Biochemist: The target is a YbhB/YbcL family Raf kinase inhibitor-like protein from a Streptomyces species, or possibly one domain of it: MASLSTIRRGIPVTAERFRLSSPDVRNGGRIPETAWANGFGCTGGNQPIWLQWKGAPKTARGFAVSMQDLDAPTGSGFWHWMAWDIPADTTSLGRALPAGATSGANDAGLAGYAGPCPPAGDIAHRYRITVYALDTPDLGLPATSTPAVAALTLSSHIIGYGRITATARR

The starting minibinder is: DDDDDEDEEELREMEGMLEEVEKEIESTTDKKEKKFLEQIYEKGLKLFGEMKERHRLKKLGLIDDDDQ

Folding the sequences together gives this model.
């Protein structure tokens, strides 16, 4: 690597892409109502979409997951979900995180997953869902860490990623 | 859509994260927590500087998206 360190779309250019998929939504598809917020004026189910992945680096020591609204009017977008220290033998996430994982704070000021609830009448918002393969089993972050702190900490540990971008509009 | 828009979006996102961490540092009173946040912030500033330099070189036509 030349002297320039590079991050593209929150991912180091050296990171190995792997396949991330969901039976609940295709890349470019719409987020199902079960995954929308139950709050902020929305009446969704507030349950994360099912995620599954293949081809993660065999050297992965752990995983993280995030969901980010790229179209929220904040500097870093709006982080709906951030979790880390997911065990290295994990290949799918259902409605609950596996034992050992840390469910972090979100930008709604709560712990865990806060589903989409974009402003009524706005453009469709893009929600970037990423599963990160990490070179460490332990980020050293308390669950109360903010999404910005978690995202910056993750950036030095990412060795692979899988990604779906999906939309919501009301 | 071209690569310049995506690069500028990523720079904005990193800058936003740094601003959020900076605000946390300013509001944190515990010395150990503040020191921890400052270390994360300093690493983020270094990365942001490298991202800005990469963007500058791309605008000048000296590198492409996949150059190293």
């Amino acid at each position: 690597m030349a002297s320039l360190s590079t991050i593209r779309r929150g991912i180091p250019v050296t990171a190995e892409r792997f396949r991330l998929s969901s039976p609940d939504v295709r890349n470019g598809g719409r987020i199902p109502e079960t995954a929308w917020a139950n709050g902020f004026g929305c009446t969704g189910g507030n349950q994360p979409i099912w995620l599954q992945w293949k081809g993660a680096p065999k050297t992965a020591r752990g995983f993280a997951v995030s969901m980010q609204d790229l179209d929220a009017p904040t500097g870093s977008g709006f982080w709906h979900w951030m979790a880390w220290d997911i065990p290295a033998d994990t290949t799918s996430l259902g409605r609950a995180l596996p034992a050992g994982a840390t469910s972090g704070a979100n930008d709604a000021g709560l712990a865990g997953y806060a589903g989409p609830c974009p402003p009524a009448g706005d453009i469709a918002h893009r929600y970037r869902i990423t599963v990160y393969a990490l070179d460490t089993p332990d980020l050293g972050l308390p669950a109360t860490s903010t999404p910005a702190v978690a995202a910056l900490t993750l950036s030095s540990h990412i060795i692979g990623y899988g990604r779906i971008t999906a939309t919501a509009r009301r | 859509d071209d690569d310049d828009d995506e690069d500028e979006e990523e720079l904005r996102e990193m800058e936003g994260m740094l601003e959020e961490v900076e605000k946390e540092i300013e509001s944190t009173t515990d010395k150990k927590e503040k020191k921890f946040l400052e270390q994360i912030y300093e690493k983020g500033l270094k990365l942001f500087g490298e991202m800005k330099e990469r963007h500058r070189l791309k605008k000048l036509g000296l590198i492409d998206d996949d150059d190293q």

Structural biologist: All structures and binding outcomes here are computed, not measured.

Biochemist: What does E to S at binder position 10 do?

Structural biologist: Predicted binding is greatly improved, making this mutant the current lead. The starting design has no reliable placement on the target. Now S10, in the binder's first helix, rests against target R8 and hydrogen bonds to the backbone of R9. A small polar side chain probably lets the helix approach that loop closely.

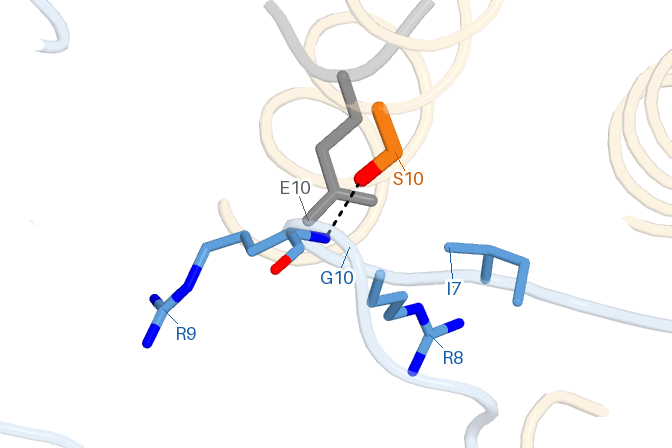
E to S at position 10 near target R8 and R9, with the old side chain gray, the new one orange and target residues blue. These views use one predicted model apiece and draw its polar contacts as dashes; a bond that most other predictions lack is treated as absent in the text.

Biochemist: And M to F at position 17, with E to F at 50?

Structural biologist: The modelled interaction gets much weaker, so neither is kept. In the current lead, M17 touches target L152, while E50, in the second helix, lies against target L4 and S5 and hydrogen bonds to S5. The mutant has no dependable pose. The rigid rings may fit poorly, but either could be responsible.

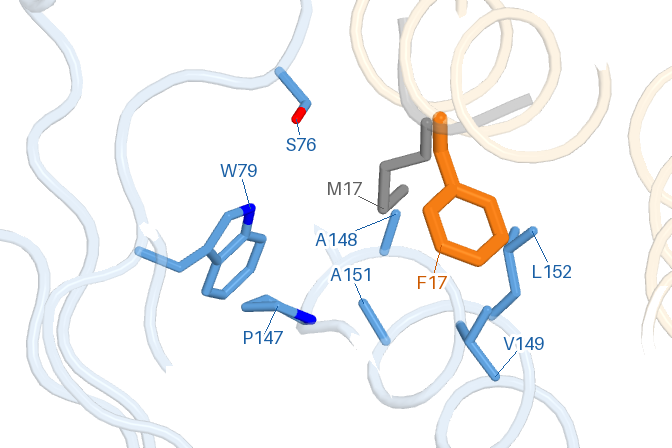
M to F at position 17, laid onto the earlier design's pose, near target A148, A151 and L152.

Biochemist: What about M to F at 14, E to K at 15 and L to I at 47?

Structural biologist: This mutant is predicted to bind more tightly and becomes the current lead. M14 meets target L152, whereas F14 spans both I7 and L152. Position 47 keeps its contact with target I7, position 15 has no steady partner either way, and binder L37 gains target V149. Better hydrophobic filling is plausible, though no substitution is tested alone.

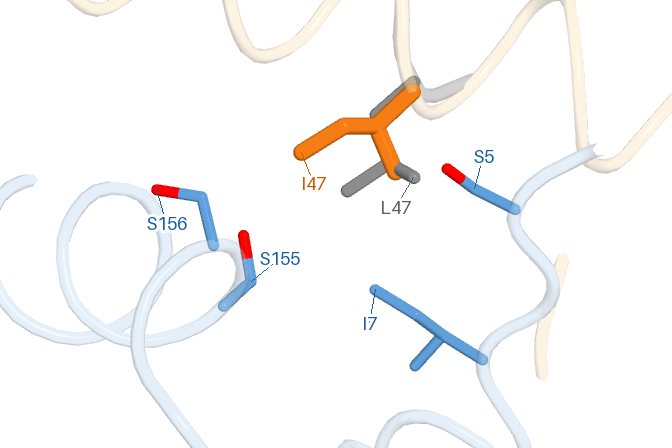
L to I at position 47 near target I7, S155 and S156.

Biochemist: How do E to D at 6 and E to I at 50 fare?

Structural biologist: Predicted binding is essentially unchanged, and the current lead stands. D6 retains the salt bridge to target R9 and also touches R8. I50 gives up the hydrogen bonds to target S5 but nestles against L4, S5 and T6, while neighboring binder contacts rearrange. Those hydrogen bonds appear replaceable.

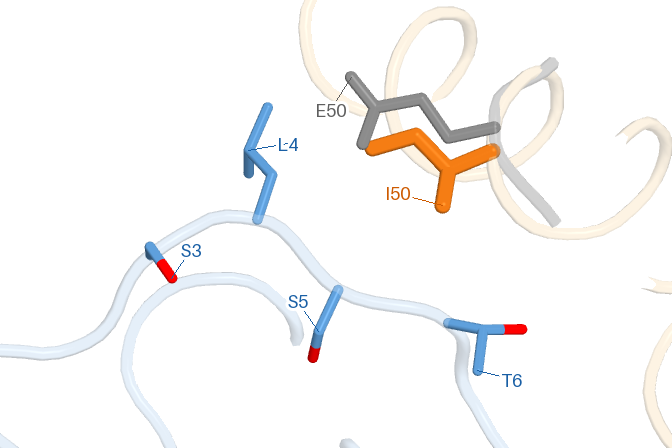
E to I at position 50 near target L4, S5 and T6.

Biochemist: Take D to N at 7 and K to Q at 58.

Structural biologist: The modelled interaction is about as strong as before, so they are not adopted. Both face target R8. N7 trades a salt bridge for a hydrogen bond, while Q58 removes a nearby positive charge and only grazes the arginine. Lost attraction and relieved repulsion may cancel.

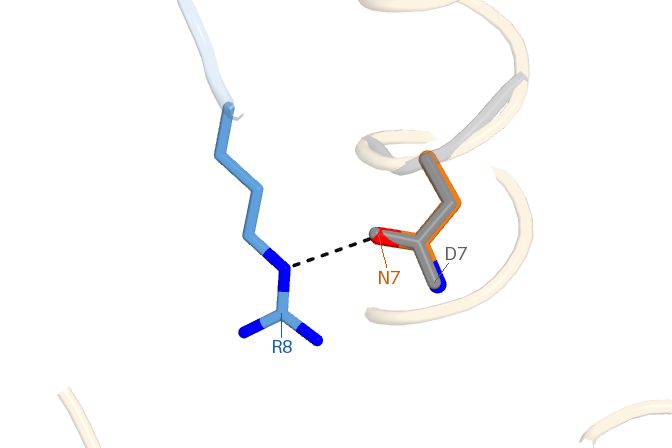
D to N at position 7 beside target R8.

Biochemist: What happens with V to F at 21 and L to I at 57?

Structural biologist: The pair is computed to be strongly unfavorable and is dropped. F21 meets the same target residues as valine, A148, V149 and L152, and position 57 shifts from brushing target L4 to touching M1. Binder M17 gains target A148, but E20 loses both A148 and its hydrogen bond to S76. The larger ring may displace the helix.

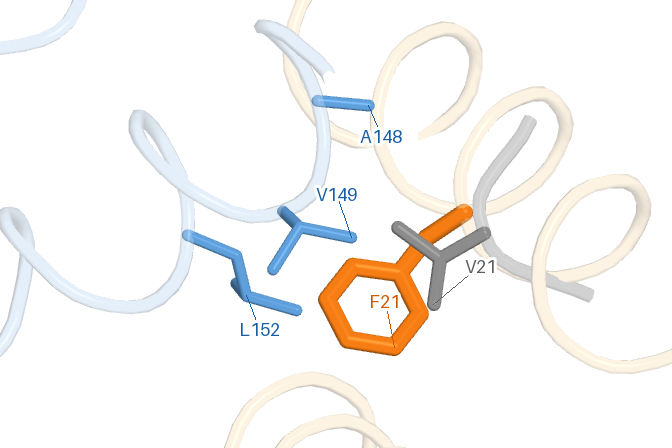
V to F at position 21 against target A148, V149 and L152.

Biochemist: And E to M at 13, L to M at 37 and E to F at 53?

Structural biologist: Predicted binding is sharply reduced, leaving the current lead in place. M13 touches target S76 instead of forming a salt bridge with R128. Positions 37 and 53 keep their target partners, V149 and L4. Elsewhere, binder E24 loses its hydrogen bond to target T146, and E20 approaches the like-charged target D107. These polar setbacks may outweigh some added hydrophobic contact.

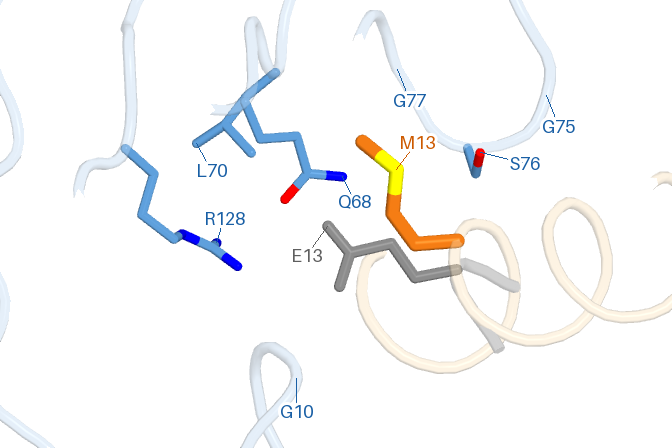
E to M at position 13 near target S76 and R128.

Biochemist: What does T to E at 28 do?

Structural biologist: It makes no real difference to predicted binding and is not retained. This binder loop position has no steady target contact with either side chain. Binder S10 and L37 lose their packing on target R8 and V149, without evident cost.

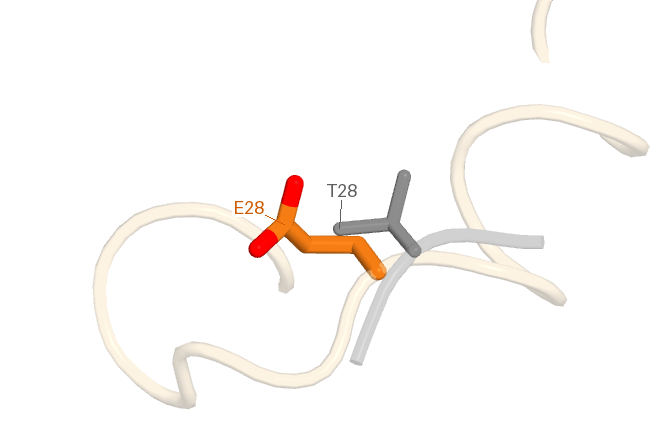
T to E at position 28, with no target residue close enough to draw.

Biochemist: How about V to L at 21, E to S at 24 and L to M at 37?

Structural biologist: This mutant is predicted to bind far more weakly and is set aside. L21 keeps target L152 but loses A148 and V149. The short S24 hardly reaches target T146, which glutamate hydrogen bonds to, while M37 still meets target V149. Both larger replacements for V21 accompany steep declines, suggesting a snug site, although neither comes alone.

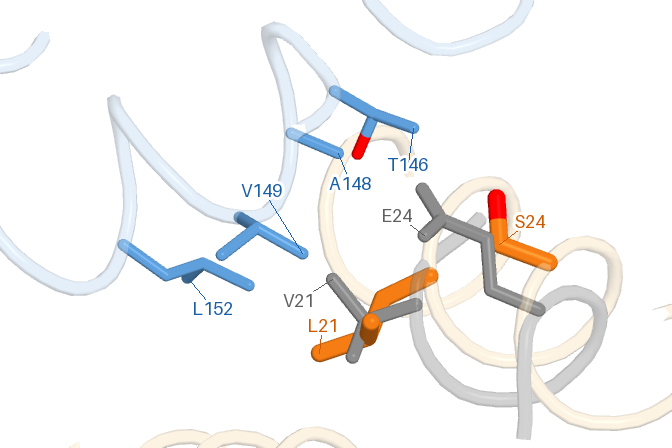
V to L at position 21 and E to S at 24 near target T146, A148, V149 and L152.

Biochemist: Consider E to D at 50, M to I at 51 and D to L at 65.

Structural biologist: The modelled interaction gets weaker, so the current lead stays. D50 keeps the hydrogen bond to the target S5 backbone but loses the one to its side chain. I51 still touches target T6 and I7. In a binder loop, L65 gives up a salt bridge to target R8. Since position 50 can do without hydrogen bonds, that lost charge pair is a reasonable suspect.

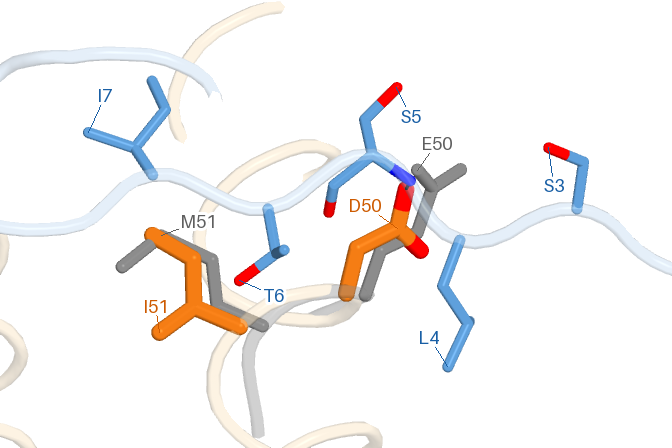
E to D at position 50 and M to I at 51 near target S5, T6 and I7.

Biochemist: What about F to A at 14 with E to G at 50?

Structural biologist: Predicted binding falls steeply, and both are discarded. A14 loses the ring's contacts with target I7 and L152, and G50 only skims target L4 and S5. Binder S10, L18 and L37 lose contacts too. Removing this much side chain probably leaves gaps, and glycine may also loosen the helix.

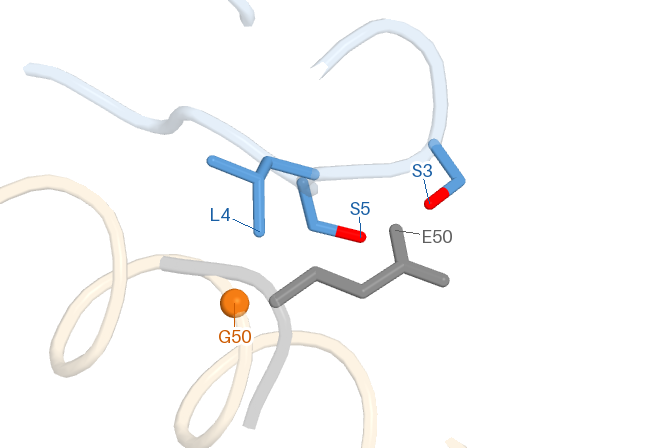
E to G at position 50 near target L4 and S5.

Biochemist: And E to S at 20?

Structural biologist: Predicted binding holds level, so the current lead is retained. E20 hydrogen bonds to the backbone and side chain of target S76 and rests on A148, whereas S20 merely brushes A148. Those bonds seem to add little, perhaps because water can satisfy the same groups.

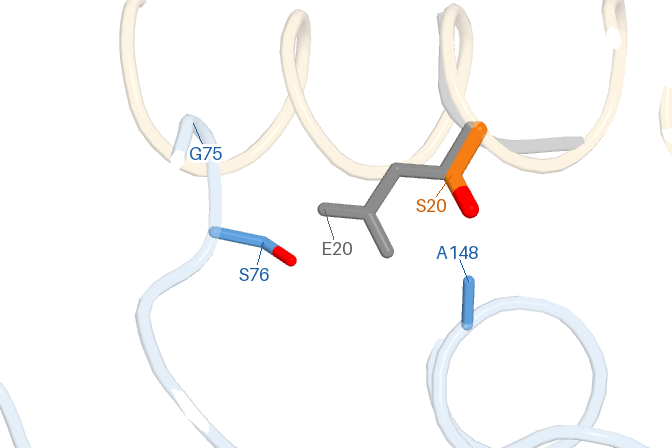
E to S at position 20 near target S76 and A148.

Biochemist: How do E to N at 13 and L to I at 18 do?

Structural biologist: Together they are computed to be unfavorable and are not carried forward. N13 loses the salt bridge to target R128 and scarcely reaches G75 and S76, while I18 still meets target L152. Binder E6 and S10 also lose packing on target R9 and R8, so the cost may be spread along the helix.

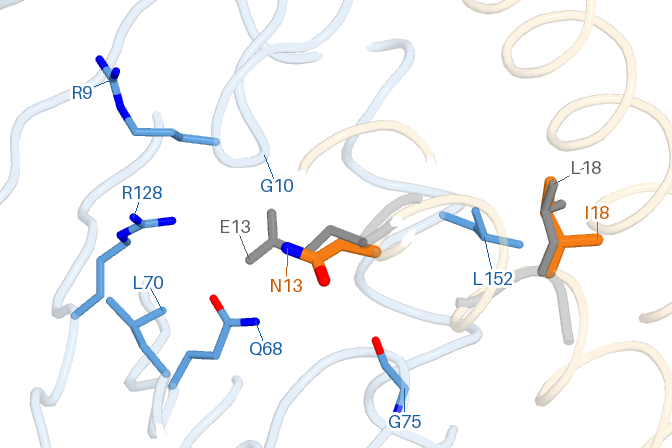
E to N at position 13 and L to I at 18 near target G75, R128 and L152.

Biochemist: What does F to L at 36 do?

Structural biologist: The modelled interaction stays much the same, and so does the current lead. F36 lies against target L141, whereas L36 just grazes G140. Binder E6 gains target R8, and K43 gains a hydrogen bond to target S156. The ring appears dispensable.

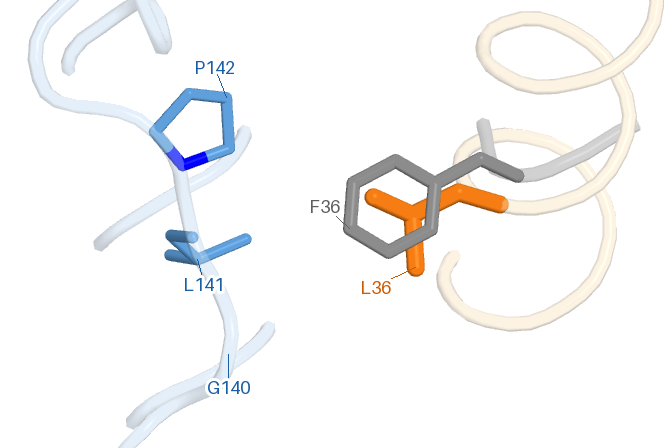
F to L at position 36 near target G140, L141 and P142.

Biochemist: And E to R at 13, E to D at 20 and Q to G at binder position 68?

Structural biologist: The mutant is predicted to bind more weakly and is not kept. R13 touches target L70 and S76 and hydrogen bonds to the L70 backbone, but forfeits the R128 salt bridge. D20 keeps target A148 without bonding to S76, and the binder's terminal residue makes only glancing contact either way. Because serine is tolerated at 20, the charge reversal near target R128 is the likelier cause.

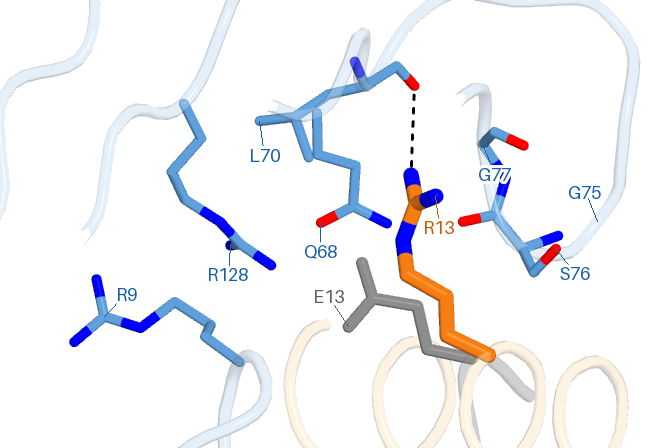
E to R at position 13 near target L70, S76 and R128.

Biochemist: What happens with G to S at 44 and R to H at 54?

Structural biologist: The modelled interaction gets stronger, and this becomes the current lead. S44 sits against target L152, which glycine hardly reaches, and H54 keeps arginine's contacts with target L4 and T6. Binder E13 gains a hydrogen bond to target Q68, and E6 and M17 add packing, while L18, L37 and I40 lose some. Serine may fill a small gap, or histidine may ease repulsion near the arginine-rich target loop.

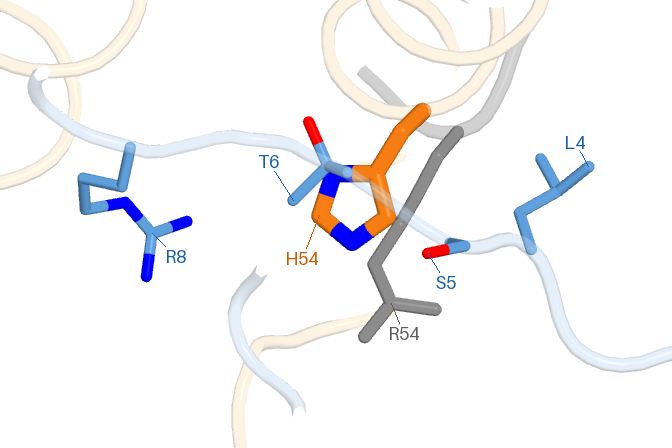
R to H at position 54 near target L4, T6 and R8.

Biochemist: How about M to Q at 17?

Structural biologist: Predicted binding is unchanged, and methionine stays. M17 touches target A148, A151 and L152, while Q17 keeps only L152. A flexible side chain of similar length seems sufficient, even a polar one.

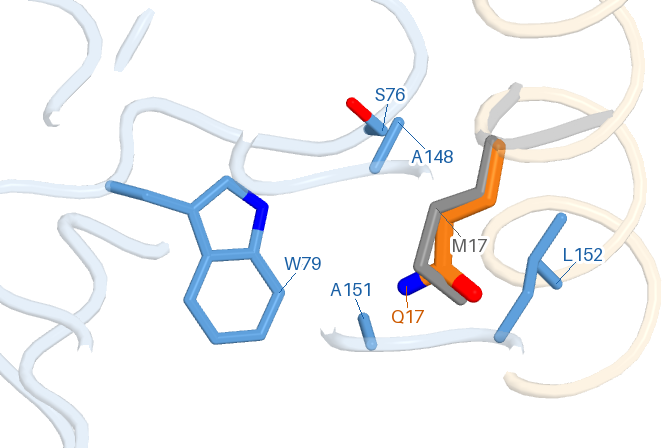
M to Q at position 17 near target A148, A151 and L152.

Biochemist: And G to S at 16, E to Q at 20 and F to L at 36?

Structural biologist: Predicted binding is improved, so this mutant becomes the current lead. S16 settles against target G75, which glycine only brushes. Q20 keeps the target S76 hydrogen bond and A148 contact without a charge, while L36 skims target G140, L141 and P142. Binder M17 gains target S76 and L37 regains V149, although E13 loses its salt bridge to R128. L36 alone is neutral in an earlier lead, so the benefit probably involves 16 or 20.

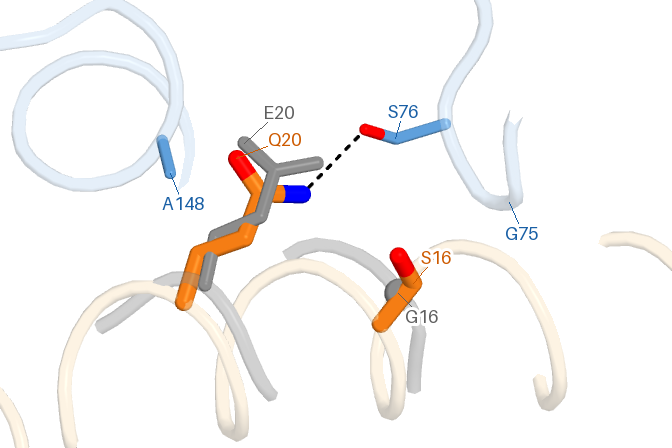
E to Q at position 20 and G to S at 16 near target G75, S76 and A148.

Biochemist: Which design is best overall?

Structural biologist: That mutant, which has a confidently modelled interface and is predicted to bind far more tightly than the starting design: DDDDDEDEESLREFKSMLEQVEKEIESTTDKKEKKLLEQIYEKSLKIFGEMKEHHRLKKLGLIDDDDQ

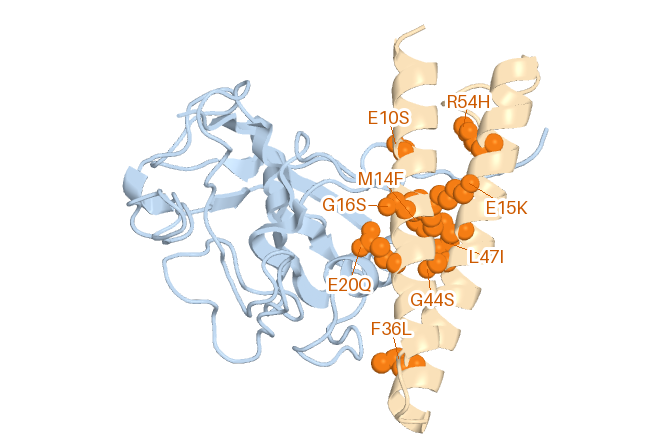
The final complex, with the target pale blue, the binder pale orange and side chains that differ from the start as orange spheres.

Biochemist: So what does this target want from a binder?

Structural biologist: The predictions favor hydrophobic cover for target I7, A148, V149 and L152, supplied by a bulky F14, a compact V21, a flexible M17, and L37, I47 and M51. They favor serine at 10 against the target R9 backbone, the one gain isolated to a single substitution, and possibly serine over glycine at 16 and 44.

Around that core, the preferred design offers acidic residues at 6, 7 and 65 to target R8 and R9, and places H54 along target L4 to T6. E13, Q20 and E24 hydrogen bond to target Q68, S76 and T146. Every mutant replacing E13 has reduced predicted binding, though its salt bridge proves dispensable. Positions 20, 28 and 36 tolerate change.

The predictions argue against enlarging 21, stripping the side chains at 14 and 50, or putting rings at 17 and 50. Each warning comes from combined substitutions, so the individual culprits remain uncertain.